# Maturing a Two-Helix Minibinder Against a CheB-Type Methylesterase Domain

The target is the CheB-type methylesterase domain of protein-glutamate methylesterase/protein-glutamine glutaminase from Syntrophotalea carbinolica.

Target sequence: AESTDKVIAIGASTGGTEAIRKIIAQFPATMPGVVIVQHMPAGFTRLFAERLNQLCAMEVKEAATGDRIMPGRVLIGPGGFHMKVVRSGGFYQVRCEPGPPVKGHCPSVDVMMHSVAKHVGGNAIGVMLTGMGSDGAEGMRAMREAGARNLAQDEASCVVFGMPKVAYEMGGAHSLVSLDSMAPRIVDLLSER

Starting binder sequence: MSLEDEIFAVEDKLDKAFLGIKKNYEKGSKEGKKAYDDAKKTEMQTKKKLEELLEKLEKLEKQ

The predicted pose of the binder on its target:
């Protein structure tokens, strides 16, 4: 079976909880499935997902292996595990497995975004938000090379312009977008062919 | 304040500390760069504090 479903993949670190909340709270329940890695320890990712779920039209949950990526659902990568997107028949699902930190992080944005590049390709939209360091930049470039449309948060709206800066400078992101414009920009990309 | 609220407050305080120095850092002042570098060092301490609070919450939830 062939999937035509879009997948939105978001990476963030320092400042990311507020940035993610601002974006996801604007999404209608009809949005394509969203996968998110926020650098965050075990236990906190559950609390974060629960609070977002209370505030959003979309269902927000901490991801577990076998969870489907589908319209109206946001999956938050669990602290202590790497989250990867895989195909299972005509569906996208996640796998969440422990593993060594990548650039000091588990979950790592690179681990998730490389899997999105491999399994979703041109049906993906990548978004890099505020954060320290460089995690996710290589994965975002891989996503772009596979046909994804990618955005990074601009310097003025970031708490820390690290991860989005590197993602943009390495050629992973198509453009820099303010936090306030990010949700409408993602919606615009979804209507493009 | 619940333990969950305290956990969110710890991260929020760090985010706000970075925002509070951002204007000086964007101007490139020596004071802004030092404050930014000190806030980055504080991030490691904040991760340790969050781990402690999360372990406490886990213990309470098992009671």
């Amino acid at each position: 079976a062939e999937s035509t479903d879009k997948v939105i993949a978001i990476g963030a670190s320092t400042g990311g909880t507020e940035a993610i909340r601002k974006i996801i709270a604007q999404f209608p329940a009809t949005m394509p499935g969203v996968v998110i890695v926020q650098h965050m320890p075990a236990g906190f990712t559950r609390l974060f997902a629960e609070r977002l779920n209370q505030l959003c039209a979309m269902e927000v949950k901490e991801a577990a292996t076998g969870d489907r990526i589908m319209p109206g659902r946001v999956l938050i990568g669990p602290g202590g595990f790497h989250m990867k997107v895989v195909r299972s028949g005509g569906f996208y699902q996640v796998r969440c497995e422990p593993g060594p930190p990548v650039k000091g992080h588990c979950p790592s944005v690179d681990v998730m975004m490389h899997s999105v590049a491999k399994h979703v390709g041109g049906n993906a939209i990548g978004v890099m938000l505020t954060g320290m360091g460089s995690d996710g930049a290589e994965g975002m470039r891989a996503m772009r090379e596979a046909g994804a449309r990618n955005l990074a948060q601009d310097e003025a709206s970031c708490v820390v312009f690290g991860m989005p800066k590197v993602a943009y400078e390495m050629g992973g992101a198509h453009s820099l977008v303010s936090l306030d414009s990010m949700a409408p920009r993602i919606v615009d990309l979804l209507s493009e062919r | 304040m619940s333990l969950e609220d305290e956990i969110f407050a710890v991260e929020d305080k760090l985010d706000k500390a970075f925002l509070g120095i951002k204007k000086n850092y964007e101007k490139g002042s020596k004071e802004g760069k030092k404050a930014y570098d000190d806030a980055k060092k504080t991030e490691m301490q904040t991760k340790k504090k969050l781990e402690e609070l999360l372990e406490k919450l886990e213990k309470l939830e098992k009671q």

Every structure and every binding effect described here was computed, not measured.

## Helix 1 at Thr17 and Phe44

The first mutant carried E11D, with the starting design as its template. Glu11 sat on the binder's first helix, where it hydrogen-bonded to the target's Thr17 and packed against Thr17 and Phe44. The model said E11D greatly strengthened the interface with the target, so the mutation was kept and the mutant became the new template. Asp11 still hydrogen-bonded to Thr17 and still packed on Phe44, but no longer packed on Thr17. Aspartate keeps the acid on a shorter side chain, which may suit this spot, though the contacts alone do not account for so large a predicted gain.

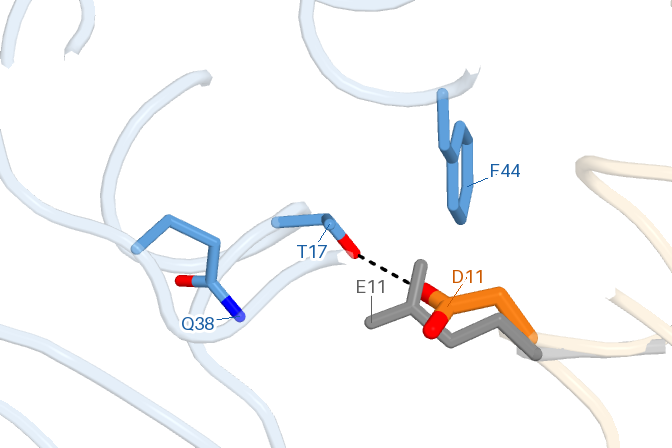
Close-up of E11D near the target's Thr17, Gln38 and Phe44, with the old side chain in gray, the new one in orange and the target's residues in blue. Here and below, any dashes link polar atoms that lie close in one sampled model; the text counts only contacts that most of the models share.

## Helix 2 at Thr14 and Met132

The next mutant tested E43M on the second helix. In the template, Glu43 hydrogen-bonded to the target's Thr14 and packed against its Met132. Predicted binding by the E43M variant trailed that of the template by a wide margin, and the template stayed as it was. The model could not place this mutant with confidence, so its contacts cannot be read. A likely reason is that methionine, though able to pack on Met132, lacks the acid that bonded to Thr14.

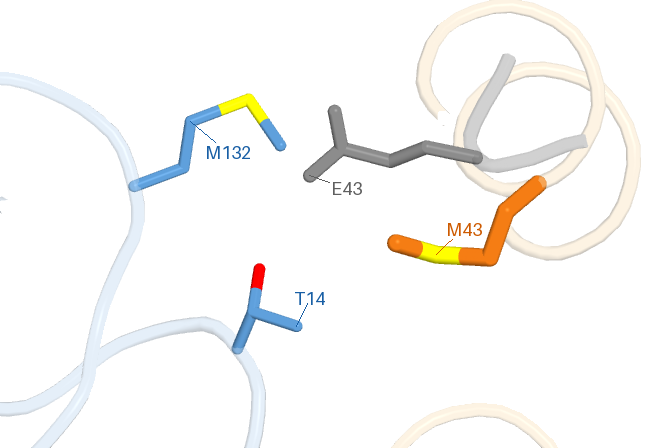
Close-up of E43M, laid onto the earlier design's pose, beside the target's Thr14 and Met132.

The same position was then given a small polar residue, E43S. The side chain being replaced was again Glu43, with its hydrogen bond to the target's Thr14 and its packing on Met132. The predicted effect of E43S on binding, judged against the template, was a large reduction, and the mutation was dropped. Once more the model gave no trustworthy placement. Serine is polar but much shorter than glutamate and uncharged, so it probably could not stand in for the acid.

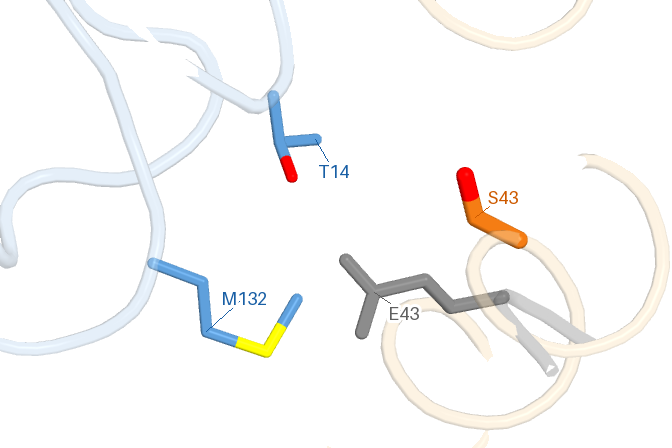
Close-up of E43S beside the target's Thr14 and Met132.

## Both Helices, from Arg51 to Phe44

Two mutations on helix 1 came together in the next mutant: D5S + L14W. Asp5 formed a salt bridge with the target's Arg51, while Leu14 had no lasting contact with the target. Our model suggested that D5S + L14W severely hindered recognition of the target, and neither mutation was carried forward. Ser5 made no steady contact, Trp14 only grazed the target's Thr14, and the binder's Glu43 lost both its hydrogen bond to Thr14 and its packing on Met132. Losing the charge pair with Arg51 probably hurt, but the bulky tryptophan may have too, and this mutant cannot separate them.

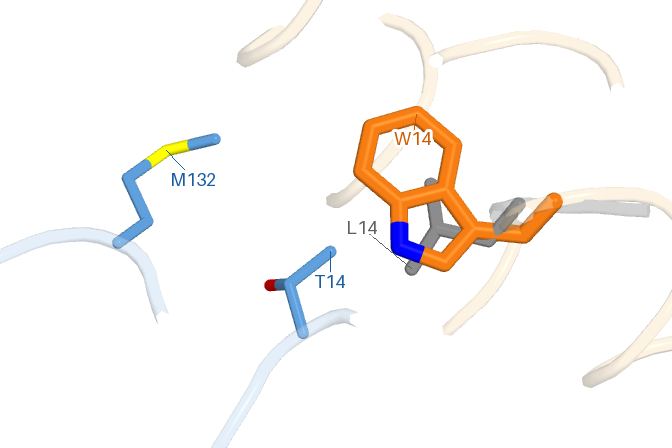
Close-up of L14W near the target's Thr14 and Met132.

Q45A came next, on helix 2. Gln45 had no steady contact with the target in the template. Curator note: with Q45A in place, the binder was predicted to bind the target about equally well, and the template was left unchanged. Ala45 made no steady contact either. A neutral result is what one would expect where neither side chain reaches the target.

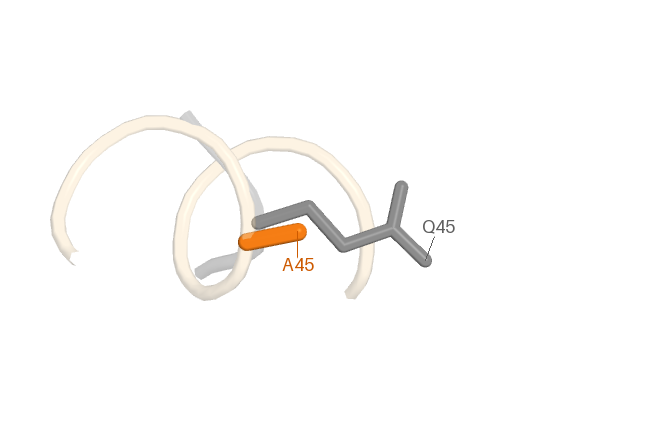
Close-up of Q45A on helix 2, with no target residue close enough to be drawn.

The following mutant paired a mutation on each helix, D15A + L50I. Asp15, on helix 1, hydrogen-bonded to the backbone of the target's Gly15; Leu50, on helix 2, packed on Phe44. The model said D15A + L50I strengthened the interface with the target, a plain improvement, and both mutations entered the template. Ala15 lay only lightly against the target's Thr14, Gly15 and Val159, and Ile50 still packed on Phe44. Elsewhere, Ile7 stopped packing on the target's Leu47, and Leu54 on its Pro41. The listed contacts mostly shrank, so they do not explain the gain, and it cannot be assigned to either mutation.

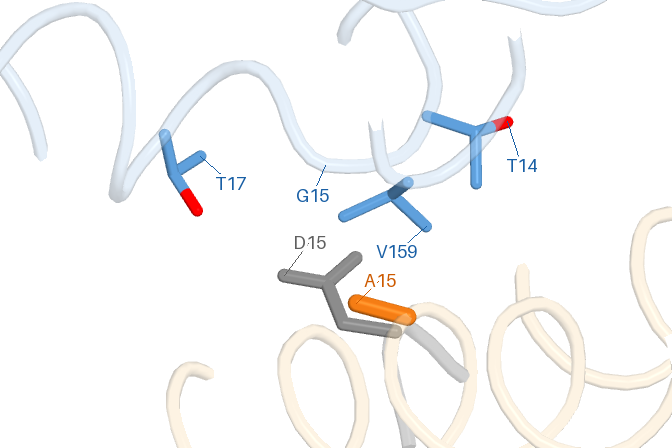
Close-up of D15A near the target's Thr14, Gly15, Thr17 and Val159.

## Helix 2 Around Positions 32, 43 and 46

T46K put a long, positively charged side chain on helix 2. Thr46 had no steady contact with the target in the template. Predicted binding by the T46K variant fell far behind that of the template, which was retained. The model offered no reliable placement for the mutant. With no contact at Thr46 to lose, and none that can be read for Lys46, the cause remains open.

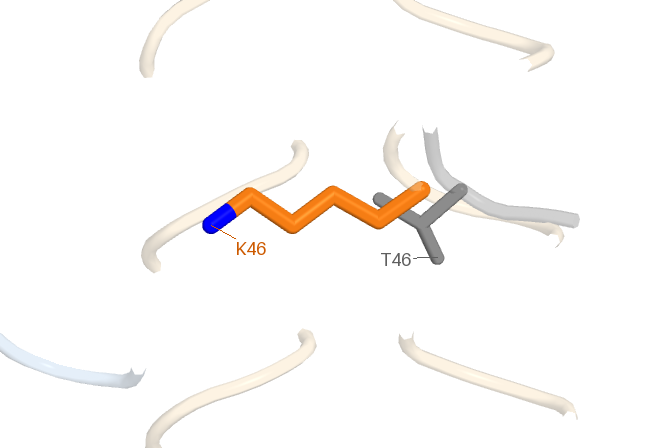
Close-up of T46K on helix 2, with no target residue close enough to be drawn.

E43M was then tried again, this time on the template carrying Asp11, Ala15 and Ile50. Glu43 still hydrogen-bonded to the target's Thr14 and packed on Met132. The predicted effect of E43M on binding, judged against this newer template, was a large reduction, and Glu43 stayed. The model again failed to settle on a dependable pose. The loss of the acid remains the simplest explanation, and the changed surroundings did not rescue it.

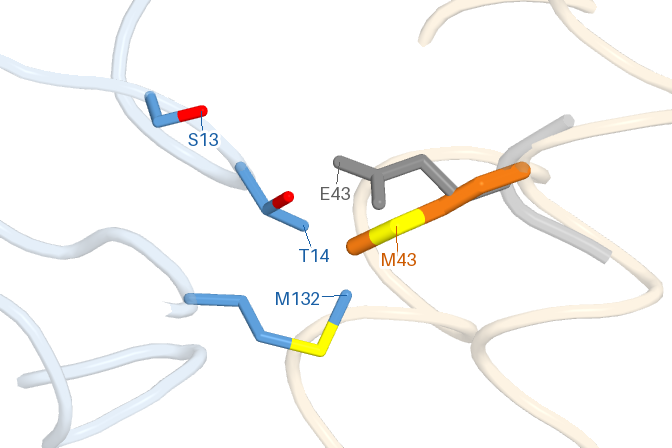
Close-up of E43M, laid onto the earlier design's pose, beside the target's Ser13, Thr14 and Met132.

The next mutant combined two helix 2 mutations, G32A + T46K. Neither Gly32 nor Thr46 had a steady contact with the target. Our model suggested that G32A + T46K strongly hindered recognition of the target, so both were set aside. Ala32 and Lys46 made no steady contacts, but the binder's Glu4 now lay close to the target's Glu50, and two like charges repel. That may have contributed. Lys46 had already fared badly alone, but the share owed to Ala32 is unknown.

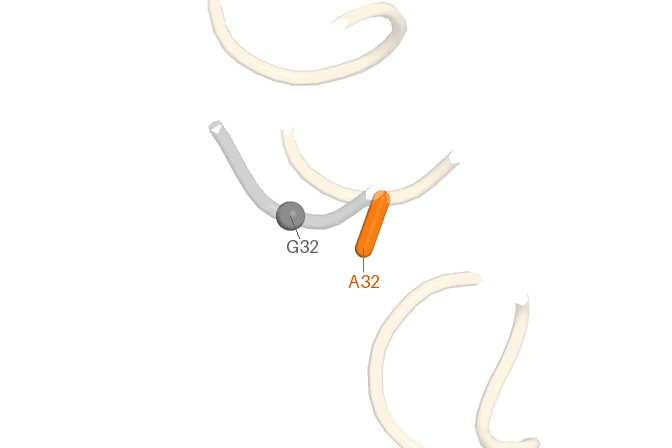
Close-up of G32A on helix 2, with no target residue close enough to be drawn.

## Helix 1 at Val160, Helix 2 at Pro41

F18H changed an aromatic residue on helix 1. Phe18 packed against the target's Thr14, Met132 and Val160. Curator note: with F18H in place, the binder was predicted to bind the target much worse, and Phe18 was kept. His18 packed on the same residues, while the binder's Glu4 again came close to the target's Glu50. Histidine is aromatic too, but smaller and more polar than phenylalanine, so it was probably a poorer partner for the greasy side chains of Met132 and Val160.

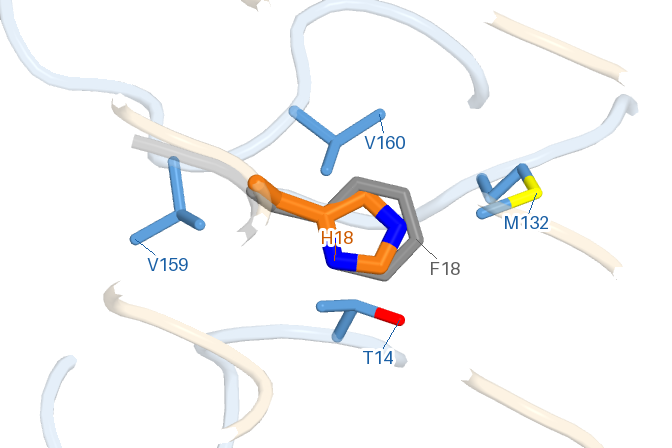
Close-up of F18H near the target's Thr14, Met132, Val159 and Val160.

E51L exchanged a charged residue for a greasy one on helix 2. Glu51 only just reached the target's Pro41 in the template. The model said E51L left the interface with the target essentially intact in strength, and the template did not change. Leu51 packed more fully on Pro41. The added greasy contact evidently brought no predicted advantage, perhaps because it replaced a charged group at little net gain.

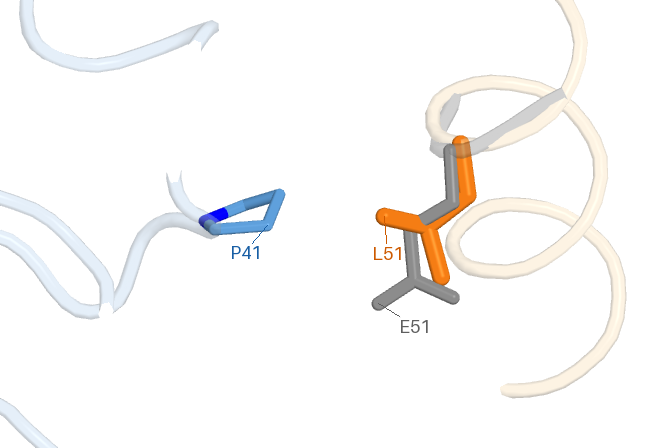
Close-up of E51L beside the target's Pro41.

## The Loop at Glu155

E26P fell in the loop joining the two helices. Glu26 packed against the target's Glu155, placing two negative charges near each other. Predicted binding by the E26P variant surpassed that of the template, a plain gain, and Pro26 was carried forward. Pro26 itself made no steady contact, but the neighboring Lys27 of the binder now formed a salt bridge with Glu155. Replacing a like-charge clash with an attraction between opposite charges is a plausible reason for the improvement.

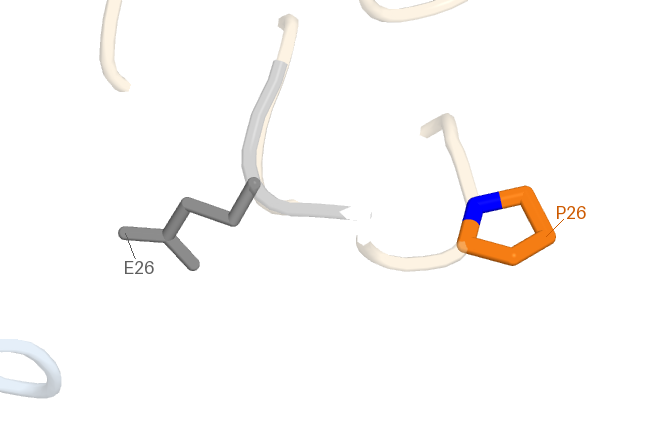
Close-up of E26P in the loop, with the old binder laid onto the new pose and no target residue close enough to be drawn.

## Helix 2 at Thr14 and Met132, with Pro26 in Place

E43M was tested once more, now on the template that included Pro26. Glu43 held its hydrogen bond to the target's Thr14 and its packing on Met132. The predicted effect of E43M on binding, judged against the template, was a large reduction, and it was not kept. No confident placement emerged, so the new contacts are unknown. Methionine's lack of an acid fits this result as it did the earlier ones.

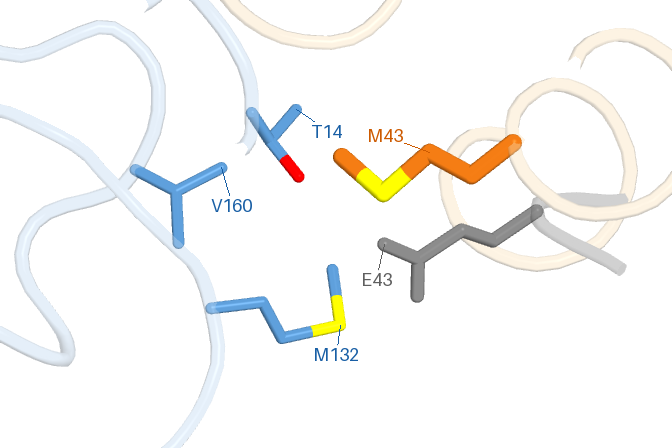
Close-up of E43M, laid onto the earlier design's pose, beside the target's Thr14, Met132 and Val160.

E43V placed a compact, greasy residue at the same position. The template's Glu43 made the same contacts with the target's Thr14 and Met132. Our model suggested that E43V severely hindered recognition of the target, and the template stood. Here too the pose was too uncertain to interpret. Valine can neither carry a charge nor hydrogen-bond through its side chain, which probably left Thr14 without its partner.

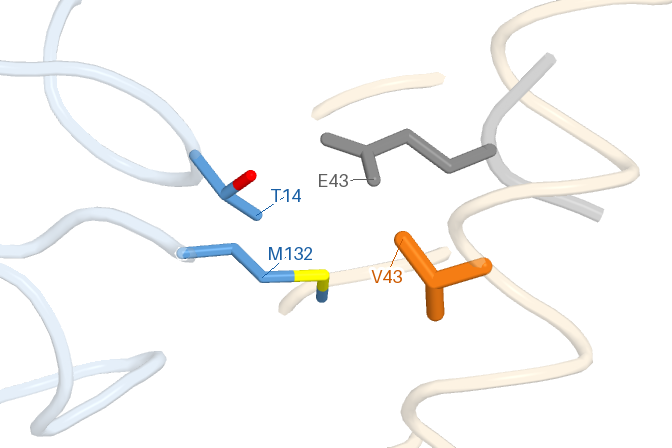
Close-up of E43V beside the target's Thr14 and Met132.

## Helix 1 Along Thr17, Phe44 and Leu47

D11L returned to position 11. Asp11 hydrogen-bonded to the target's Thr17 and packed on Phe44. Curator note: with D11L in place, the binder was predicted to bind the target much worse, and Asp11 was retained. Leu11 still packed on Phe44 but had no hydrogen bond to Thr17. Elsewhere, the binder's Glu4 lost its salt bridge and packing with the target's Arg51, and Ile50 no longer packed on Phe44. Leucine's inability to hydrogen-bond through its side chain probably explains part of the drop.

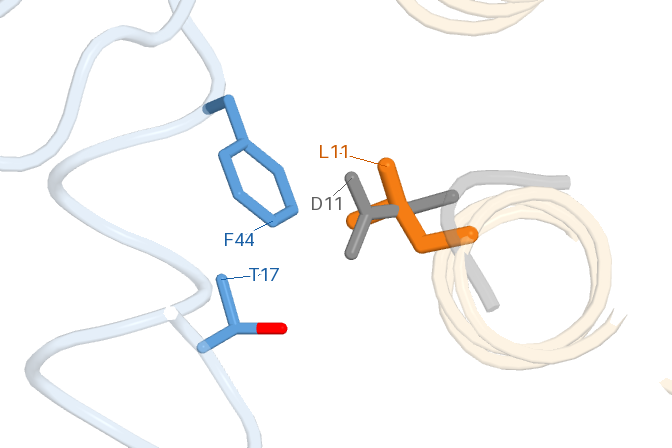
Close-up of D11L near the target's Thr17 and Phe44.

I7F enlarged a greasy residue on helix 1. Ile7 packed on the target's Phe44. The model said I7F greatly weakened the interface with the target, and the mutation was rejected. It produced no pose firm enough to show what Phe7 touched. Phenylalanine is also greasy but bulkier, so a lack of room is possible, though it cannot be checked here.

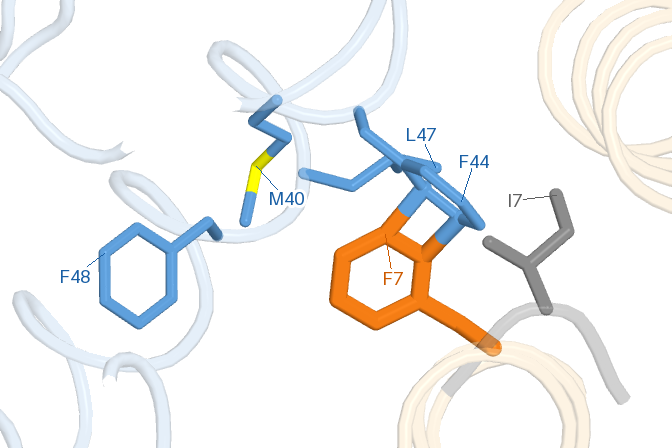
Close-up of I7F near the target's Met40, Phe44, Leu47 and Phe48.

D11Y placed a large aromatic residue at position 11. The template's Asp11 still had its hydrogen bond to the target's Thr17 and its packing on Phe44. Predicted binding by the D11Y variant trailed that of the template, a plain loss, and Asp11 stayed. Tyr11 packed on the target's Thr17, Met40 and Phe44 and hydrogen-bonded to Gln38 and to the backbone of His39, while the binder's Glu51 stopped packing on Pro41. These new contacts did not make up for losing the small acid and its bond to Thr17, perhaps because tyrosine is so much bulkier.

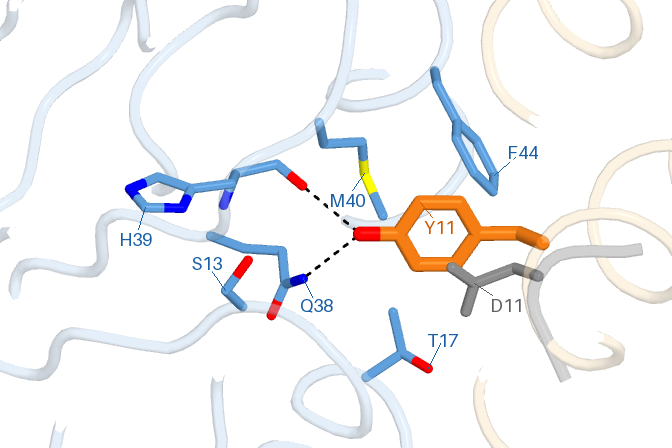
Close-up of D11Y near the target's Ser13, Thr17, Gln38, His39, Met40 and Phe44.

## Both Helices at Val159 and Phe44

A15G + L54A trimmed one residue on each helix. Ala15 packed on the target's Val159, and Leu54 packed on Gly43 and Phe44. The predicted effect of A15G + L54A on binding, judged against the template, was a plain reduction, and neither was adopted. Gly15 hardly met Val159, and Ala54 kept Gly43 but lost Phe44, although the binder's Ile50 now packed on the target's Pro41. Less greasy surface probably weakened the fit, but the two mutations cannot be judged separately.

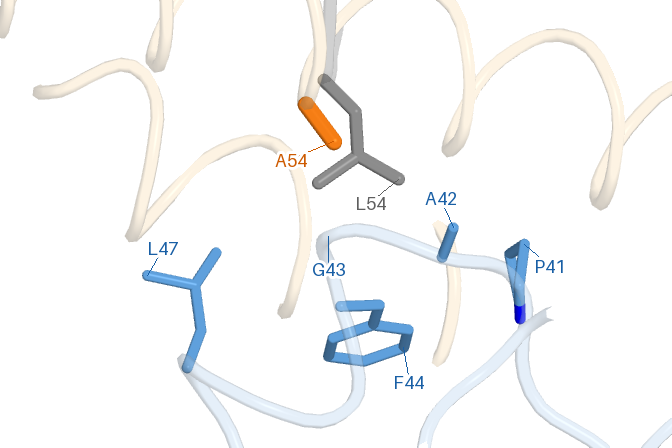
Close-up of L54A near the target's Pro41, Ala42, Gly43, Phe44 and Leu47.

The best design overall was therefore the template carrying E11D + D15A + L50I + E26P, predicted to bind far better than the starting design.

Final binder sequence: MSLEDEIFAVDDKLAKAFLGIKKNYPKGSKEGKKAYDDAKKTEMQTKKKIEELLEKLEKLEKQ

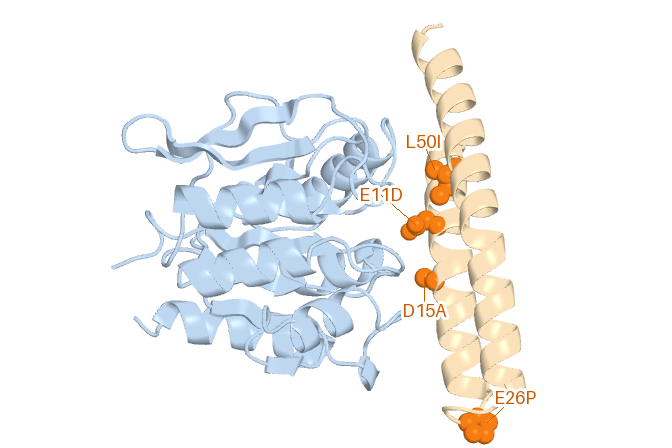
The whole final complex, with the target in pale blue, the binder in pale orange and the side chains that differ from the start as orange spheres.

## What This Target Wants from a Binder

The predictions favor an acid at two positions. At 43, glutamate reaches the target's Thr14 and Met132, and methionine, serine and valine were all expected to bind far worse. At 11, aspartate beside Thr17 and Phe44 was favored over glutamate, leucine and tyrosine, so a short acid looks best there. Extra contacts, as with tyrosine, are no guarantee of a better prediction.

Greasy side chains suit the surface around Phe44, Leu47, Met132 and Val160. Phenylalanine at 18 was favored over histidine, and isoleucine at 7 over the bulkier phenylalanine. Leucine at 54 and alanine at 15 appear useful, but they were trimmed together, so neither is proven alone. Isoleucine at 50 likewise arrived alongside alanine at 15.

Charge should complement the target. Glu4 and Asp5 pair with Arg51, Glu61 with Arg46, and Lys27 with Glu155, while Lys22 hydrogen-bonds to the backbone of Glu155, Ala156 and Cys158. Most of these were never tested alone. Proline at 26 was favored over glutamate, which sat too near Glu155. Negative charge is best kept away from there.

Finally, a position without contacts is not always free to change: alanine at 45 was expected to be harmless, but lysine at 46 is best avoided, for reasons the contacts do not reveal.